The nanobody in this run covered a largely helical surface of SUKH-1, an SMI1/KNR4 family protein from Paracoccus. That surface was rich in glutamates, with a few hydrophobic side chains among them. The complexes described here were modeled, and every binding outcome is a prediction drawn from them, not a measurement.

Target: MAEIEWHDYKSGLPPVTDADLDILEEVRGVALPPDYRSTVKAHFGQIPEPSVADVGEARIPVNALFFVKQHFEGDDFSYNTWHYIEALEEDLPPDVAGKLVPFTSDSSQGIFVFDYRLGPDPSVALVDLDVTEDEGAGAITQVAGSFAAFLDGLHD

Starting nanobody: QVQLVETGGGLVQAGGSLRLSCAASGSTDIVLSVGWFRQAPGKEREFVATISTLSDKTYYADSVKGRFTISRDNGKNMVYLQMHSLKPEDTAIYYCAAAKGTRVTEPKYYPYWGQGTQVTVSS

This is the structural model for those sequences.
């Protein structure tokens, strides 16, 4: 892993457990990256430092890692992976949305996802939720070849 | 590993009402939506309605909008289809189905199916 310092941003969020992640894997029919599983259990609700990802020519601040709780009704719902699973499925075709797993956001309308469209080892991509086309594959910008590469690419 | 059982079908006069129920059991945590499909003799199964288990958002086929209401009770394993203003063309076997995605309307996205319940609307 890159040298990332994780800073508290949202406190009081529900803990992320292996059981939570197992349900997510079963629903999506995927294996989550093992380094993500370790990272999210330790750092849900925390922001990485350095925090800036390059997305094409844009420099995008990465926000706090989402927590993962399938049924959650608290005020912090917008920091939950499952909130964005449903949001992606509302905005994207089922065959596209079903291959994406959200794990954090940018400081605007973007959602960083694991992208399984090309196989079982996902890339990292950014999805723009303001683009609501039925064929929304054009709304998805590749960011990194893996979660490890995504973290290694973060800079000031 | 998800079992679905429909009840509530029967014979009803045109203009009448009927309520179908679907009981789900097994590994229900993996189910993101529960829906209803129907199949008339000689026709393909067609989408009727579905409800998200995450948000309770509902989606309907145009042919049933305003007449049918899908609902589920408080996070329980029961889903209902309330049918009003029934027409002879609503005659079909009604199937409960469950999917690992929300807002899906095609049978191919539904890996789990009940056995079906007959609804017959007489003129």
């Amino acid at each position: 892993m890159a040298e990332i310092e994780w800073h508290d941003y949202k406190s009081g969020l529900p803990p992320v457990t292996d059981a939570d992640l197992d349900i997510l894997e079963e629903v999506r029919g995927v294996a989550l990256p093992p380094d993500y599983r370790s990272t999210v259990k330790a750092h849900f609700g925390q922001i990485p430092e350095p925090s800036v990802a390059d997305v094409g020519e844009a420099r995008i601040p990465v926000n706090a890692l989402f927590f993962v709780k399938q049924h959650f009704e608290g005020d912090d719902f917008s920091y939950n992976t499952w909130h964005y699973i449903e949001a992606l499925e509302e905005d994207l075709p089922p065959d596209v949305a079903g291959k994406l797993v959200p794990f954090t956001s940018d400081s605007s309308q973007g959602i960083f996802v694991f992208d399984y469209r090309l196989g079982p080892d996902p890339s990292v991509a950014l999805v723009d939720l303001d683009v609501t086309e039925d064929e929304g594959a054009g709304a998805i910008t590749q960011v990194a070849g893996s979660f490890a590469a995504f973290l290694d690419g973060l800079h000031d | 590993q998800v079992q679905l059982v429909e009840t509530g079908g029967g014979l009803v006069q045109a203009g009448g009402s009927l309520r179908l129920s679907c009981a789900a059991s097994g590994s229900t945590d993996i189910v993101l939506s529960v829906g209803w499909f129907r199949q008339a003799p000689g026709k393909e199964r067609e989408f009727v309605a579905t409800i998200s288990t995450l948000s309770d958002k509902t989606y309907y086929a145009d042919s049933v909008k305003g007449r049918f209401t899908i609902s589920r009770d408080n996070g329980k394993n029961m889903v209902y289809l309330q049918m009003h203003s029934l027409k002879p063309e609503d005659t079909a076997i009604y199937y409960c189905a469950a999917a690992k995605g929300t807002r899906v309307t095609e049978p191919k996205y539904y890996p789990y199916w009940g056995q079906g319940t007959q609804v017959t609307v007489s003129s």

Residues are numbered sequentially along each chain, without an antibody numbering scheme. At the start, the binder's CDR1 lay against the target's Glu26, Val27 and Trp82, while CDR2 met Trp82, Glu86 and Glu90. CDR3 reached from Glu26 across Glu89 to Pro94. Each mutant was built on, and compared with, the best design so far, called the reference.

## Mutant 1: L54F and V104I

L54F in CDR2 and V104I in CDR3 together gave a poorer predicted binder. The binder's Leu54 had rested against the target's Trp82 and Glu86, and its Val104 against Pro94. Both replacements added hydrophobic bulk, which may have crowded these sites, but the mutant could not be placed reliably and neither change was tested alone.

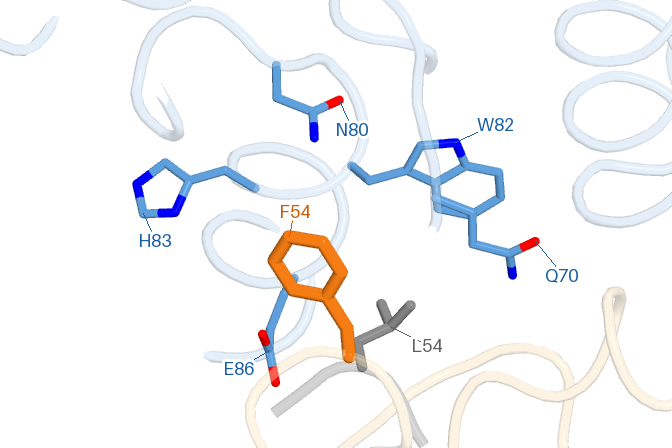
L54F near the target's Trp82 and Glu86, with the old side chain in gray, the new one in orange and target residues in blue. These views use one predicted model apiece and draw its polar contacts as dashes; the description keeps to bonds found in a majority of the models.

## Mutant 2: R103F

R103F in CDR3 was computed to be favorable. The binder's Arg103 had hydrogen-bonded to the backbone of the target's Glu90, whereas Phe103 lay against Glu86 and Glu90. The binder's Lys57 stopped packing against Glu90 but kept its salt bridge. Glutamate has a nonpolar stem beneath its charged tip, and covering those stems with a ring may have been worth more than the hydrogen bond. This mutant became the reference.

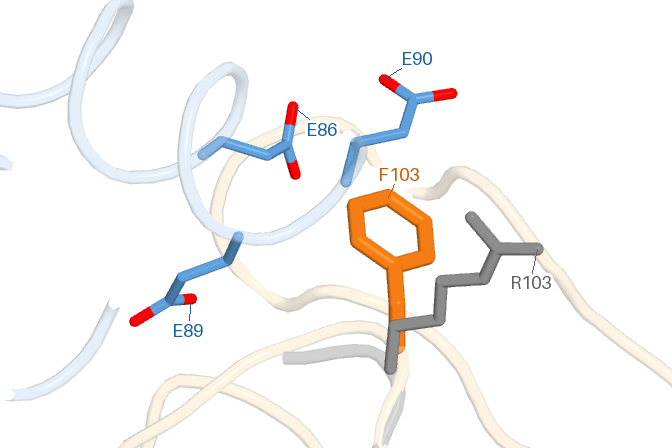
R103F beside the target's Glu86, Glu89 and Glu90.

## Mutant 3: I30R and G101N

With I30R in CDR1 and G101N in CDR3, the nanobody was less likely to bind, by the model. Arg30 kept the isoleucine's contacts with the target's Glu26 and Val27 and added a salt bridge to Glu26. Asn101 hydrogen-bonded to the target's Glu89, which glycine had only grazed. Meanwhile, the binder's Asp29 lost contact with the target's Ile23. The new polar bonds may not have repaid the cost of stripping water from those groups.

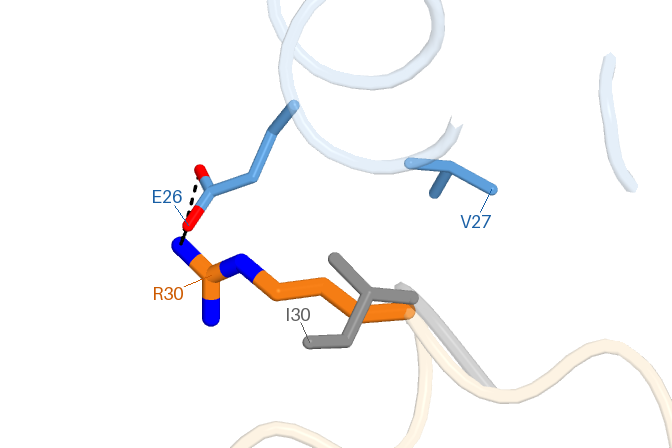
I30R beside the target's Glu26 and Val27.

## Mutant 4: K57Y and F103M

Combining K57Y in CDR2 with F103M was predicted to destabilize the complex. The binder's Lys57 had formed a salt bridge with the target's Glu90, and Tyr57 found no lasting partner. Met103 touched the same two glutamates as phenylalanine. The missing salt bridge was the more visible loss, though trading a rigid ring for a flexible chain could also have mattered.

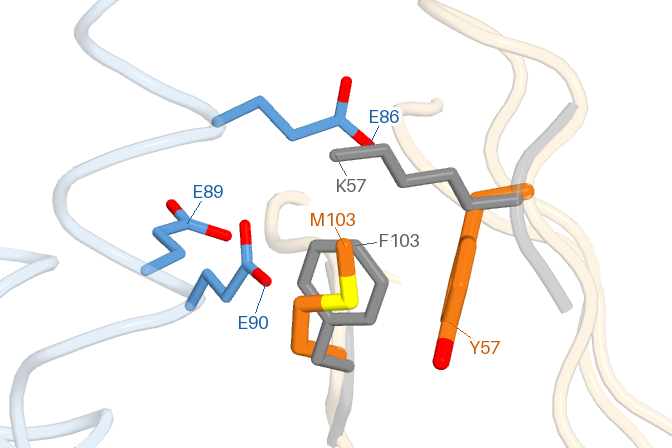
F103M and K57Y with the target's Glu86, Glu89 and Glu90.

## Mutant 5: S55N and F103K

S55N in CDR2, paired with F103K, made a much poorer predicted binder. In the reference, the binder's Ser55 hydrogen-bonded to the target's Glu86, and Phe103 covered Glu86 and Glu90. No dependable binding arrangement emerged for the mutant. Lysine might seem a natural match for these acids, but the pair disturbed two contacts with Glu86 at once, and their effects could not be separated.

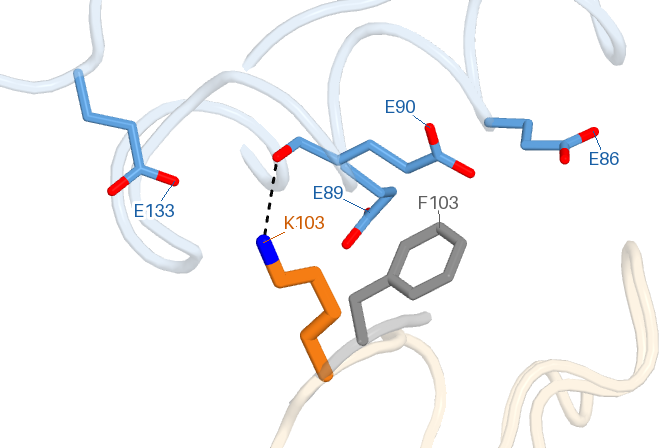
F103K with the target's Glu86, Glu89, Glu90 and Glu133.

## Mutant 6: L54D and F103R

The replacements L54D and F103R were computed to be strongly unfavorable, leaving the binder's position uncertain. Restoring Arg103 made this simply the starting nanobody with Asp54, so the loss of a defined complex pointed to the aspartate. It probably gave up leucine's hydrophobic contact with the target's Trp82 while bringing a negative charge close to Glu86.

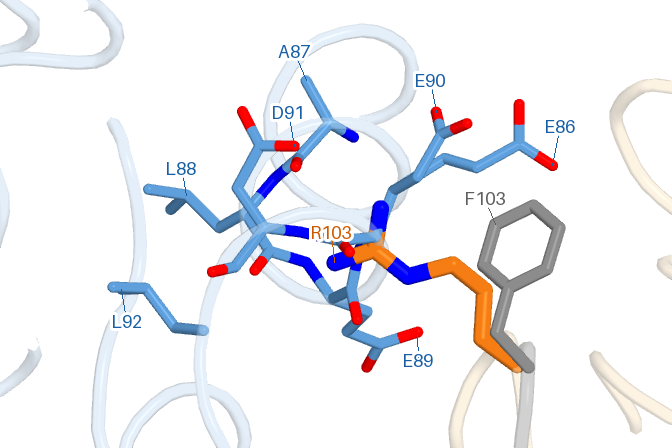
F103R laid onto the earlier design's pose, near the target's Glu86, Glu89 and Glu90.

## Mutant 7: I30W

I30W alone left the nanobody far less likely to bind, by the model. The binder's Ile30 had sat against the target's Glu26 and Val27, and with tryptophan there was no convincing fit. The site had accommodated a long, flexible arginine, if in a poorer design, so the broad, rigid indole was plausibly the wrong shape.

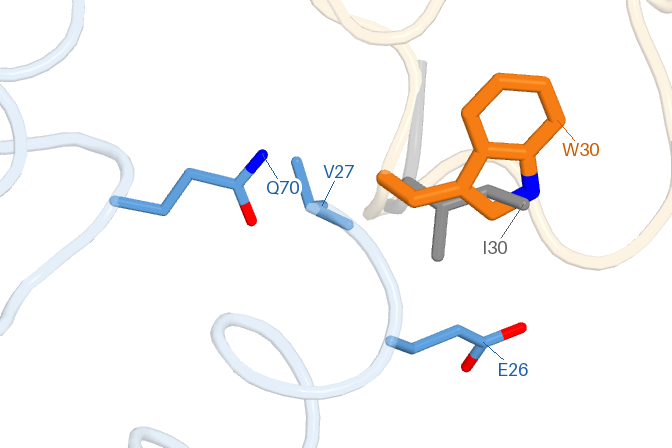
I30W laid onto the earlier design's pose, near the target's Glu26, Val27 and Gln70.

## Mutant 8: S55F and Y109N

S55F together with Y109N in CDR3 was predicted to destabilize the complex severely. The binder's Ser55 had offered a hydroxyl to the target's Glu86, which phenylalanine cannot do. Its Tyr109 had leaned on the target's Pro94 and Asp95 and hydrogen-bonded to the latter. The mutant had no trustworthy placement to show which loss mattered more.

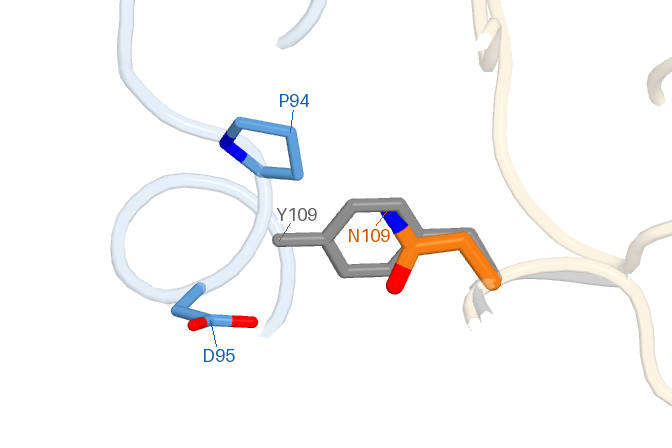
Y109N laid onto the earlier design's pose, near the target's Pro94 and Asp95.

## Mutant 9: F103E

A much poorer predicted binder came from F103E. The binder's phenylalanine had covered the target's Glu86 and Glu90, and without it the model found no clear way to dock the nanobody. Repulsion was the likely reason, since the replacement put a carboxylate among the target's own.

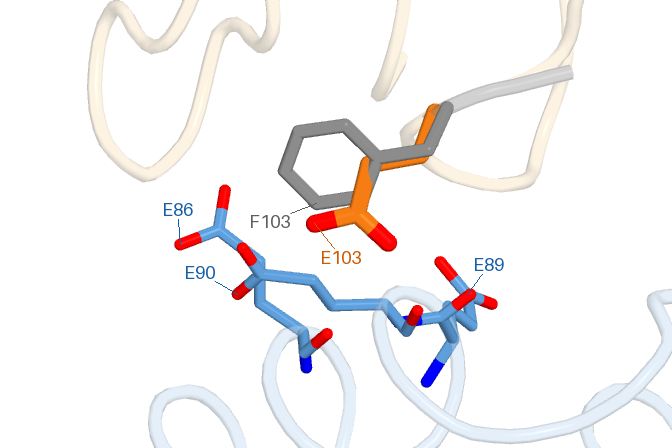
F103E laid onto the earlier design's pose, near the target's Glu86, Glu89 and Glu90.

## Mutant 10: Y109D

Y109D left predicted binding about unchanged, and the reference stayed in place. The binder's Asp109 only brushed the target's Pro94, giving up tyrosine's packing and its hydrogen bond to Asp95. Those contacts apparently contributed little, which made S55F the likelier cause of the decline in mutant 8.

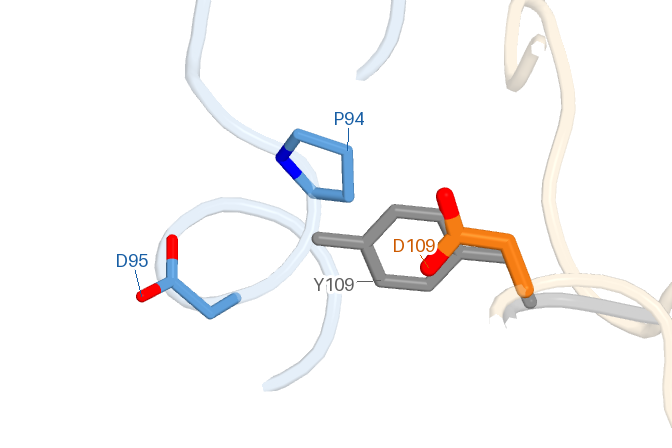
Y109D beside the target's Pro94 and Asp95.

## Mutant 11: V31S and Y109A

V31S in CDR1 and Y109A were, as a pair, computed to be highly unfavorable, and no reliable complex resulted. The binder's Val31 had made only glancing contact with the target's Gln70, and Tyr109 had just proved replaceable, so the contacts did not explain the drop. An effect on the shape of the binder's loops was one possibility.

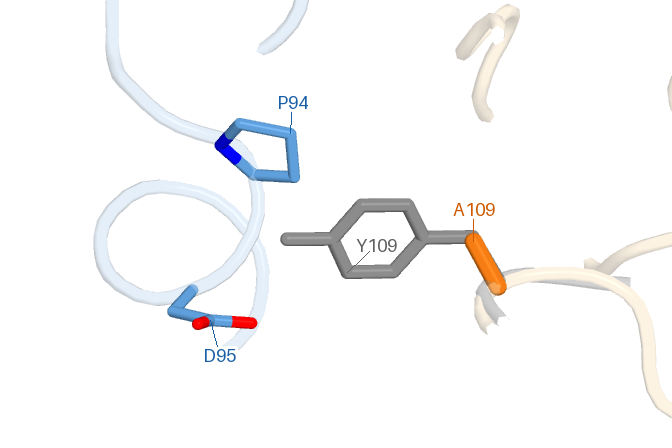
Y109A laid onto the earlier design's pose, near the target's Pro94 and Asp95.

## Mutant 12: T28I and G101F

T28I in CDR1 and G101F produced a much better predicted binder. Neither threonine nor isoleucine at binder position 28 held a contact with the target. At 101, where glycine had scarcely reached the target's Glu89, phenylalanine settled against Glu89, Pro94 and Gly98. Proline's ring and the open space over a glycine both suit an aromatic side chain. Filling that space probably drove the gain, though neither replacement was tested alone. Both joined Phe103 in the new reference.

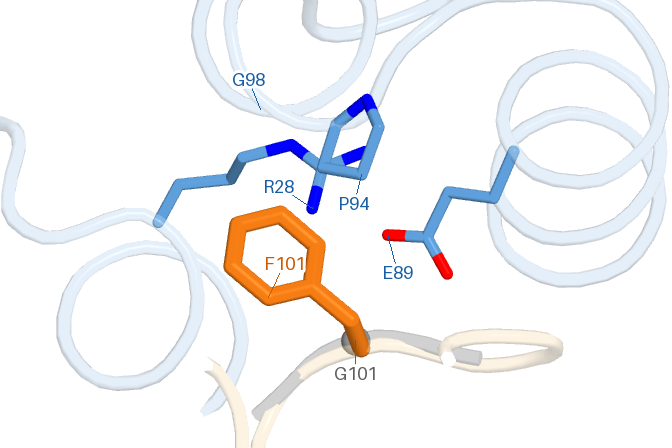
G101F among the target's Arg28, Glu89, Pro94 and Gly98.

## Mutant 13: K100D

By the model, K100D in CDR3 made the nanobody much less likely to bind, with no well-defined position on the target. The binder's Lys100 had hydrogen-bonded to the backbone of the target's Glu26 and laid its chain against Val27. Aspartate is shorter, cannot normally donate that bond, and would probably be repelled by Glu26.

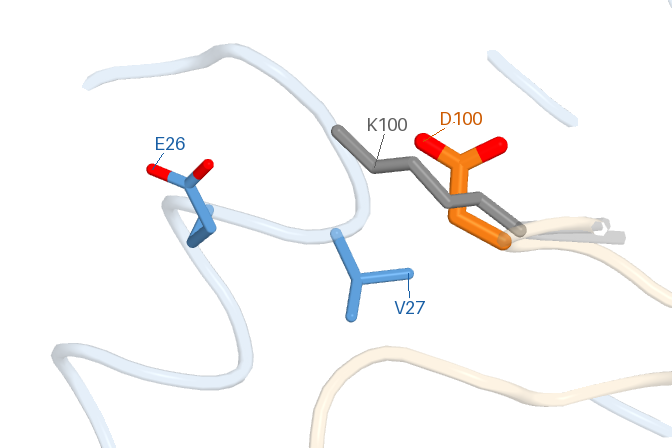
K100D laid onto the earlier design's pose, near the target's Glu26 and Val27.

## Mutant 14: K57R

K57R was computed to be roughly neutral and was not carried forward. The binder's Arg57 made the same salt bridge to the target's Glu90 as lysine had, suggesting that either long, positive side chain could serve.

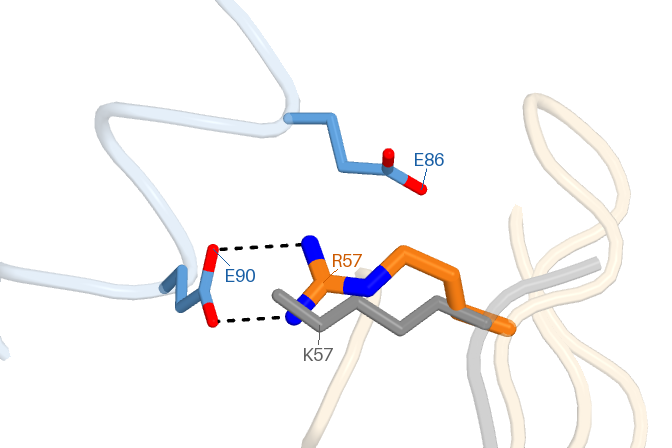
K57R with the target's Glu86 and Glu90.

## Mutant 15: I30Y and V104A

The mutant carrying I30Y and V104A was a far poorer predicted binder. Tyr30 kept the contacts with the target's Glu26 and Val27 and also reached Ile23, while Ala104 lost valine's hold on Pro94. Elsewhere, the binder's Tyr59 gained a hydrogen bond to Glu90, Lys100 a salt bridge to Glu26, and Thr102 contact with Glu86. However, its Asp29 left Ile23 and its Phe103 left Glu86. A large ring at 30, a gap at 104, or both may have shifted the binder into a worse fit.

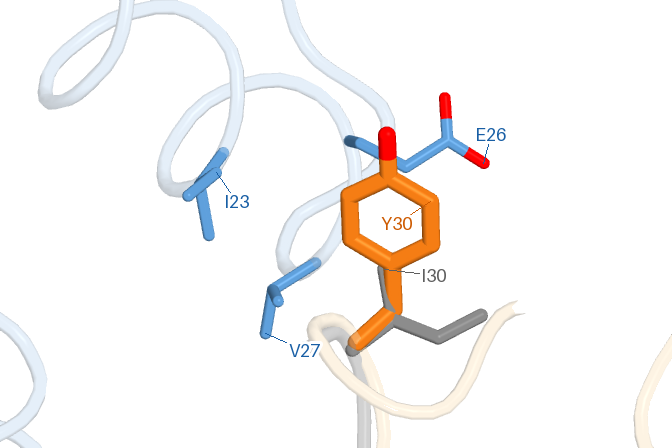
I30Y beside the target's Ile23, Glu26 and Val27.

## Mutant 16: D29T and S52K

D29T in CDR1 with S52K in CDR2 was predicted to destabilize the complex greatly. The binder's Thr29 kept a backbone hydrogen bond to the target's Gln70 but lost Ile23. Lys52 exchanged serine's hydrogen bond to Glu86 for packing there and salt bridges to Glu86 and Glu90. The binder's Phe103 lost both glutamates, its Leu54 moved from Glu86 toward Gln70, and its Thr102 packed against Glu86 and Glu89. The lysine may have won its salt bridges by displacing more useful contacts.

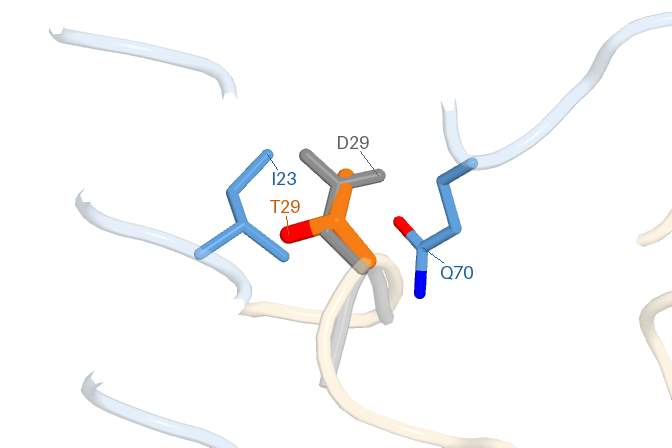
D29T beside the target's Ile23 and Gln70.

## What the predictions favored

The best design was mutant 12, carrying T28I, G101F and R103F. It was a far better predicted binder than the start, with a confidently modeled interface that also included a hydrogen bond from the framework's Lys76 to the target's His71.

Final nanobody: QVQLVETGGGLVQAGGSLRLSCAASGSIDIVLSVGWFRQAPGKEREFVATISTLSDKTYYADSVKGRFTISRDNGKNMVYLQMHSLKPEDTAIYYCAAAKFTFVTEPKYYPYWGQGTQVTVSS

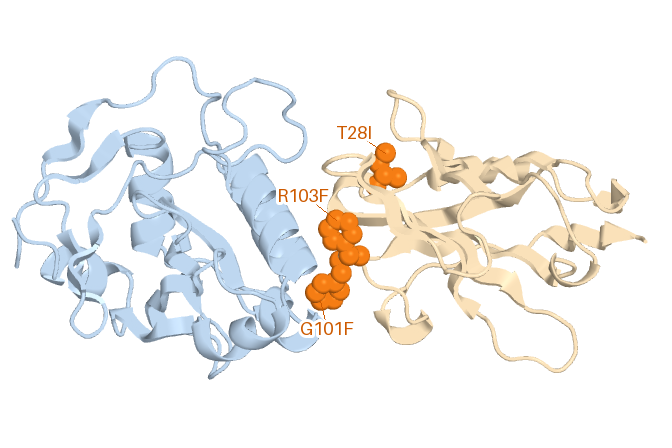
The final complex, with the target in pale blue, the binder in pale orange and side chains that differ from the start as orange spheres.

On this acidic surface, the predictions favored aromatic packing in CDR3: the binder's Phe103 over the target's Glu86 and Glu90 and, probably, Phe101 against Glu89, Pro94 and Gly98. The best design kept medium-sized aliphatic residues at binder positions 30, 54 and 104, small hydroxyls at 52 and 55 for Glu86, and Lys100 for Glu26 and Val27. Lysine or arginine served at 57, while the tyrosine at 109 appeared dispensable.

The predictions argued against acidic side chains at binder positions 54, 100 and 103, and against large rings at 30. Extra salt bridges were no guarantee of progress either, since each mutant that gained one also lost existing packing and was a poorer predicted binder.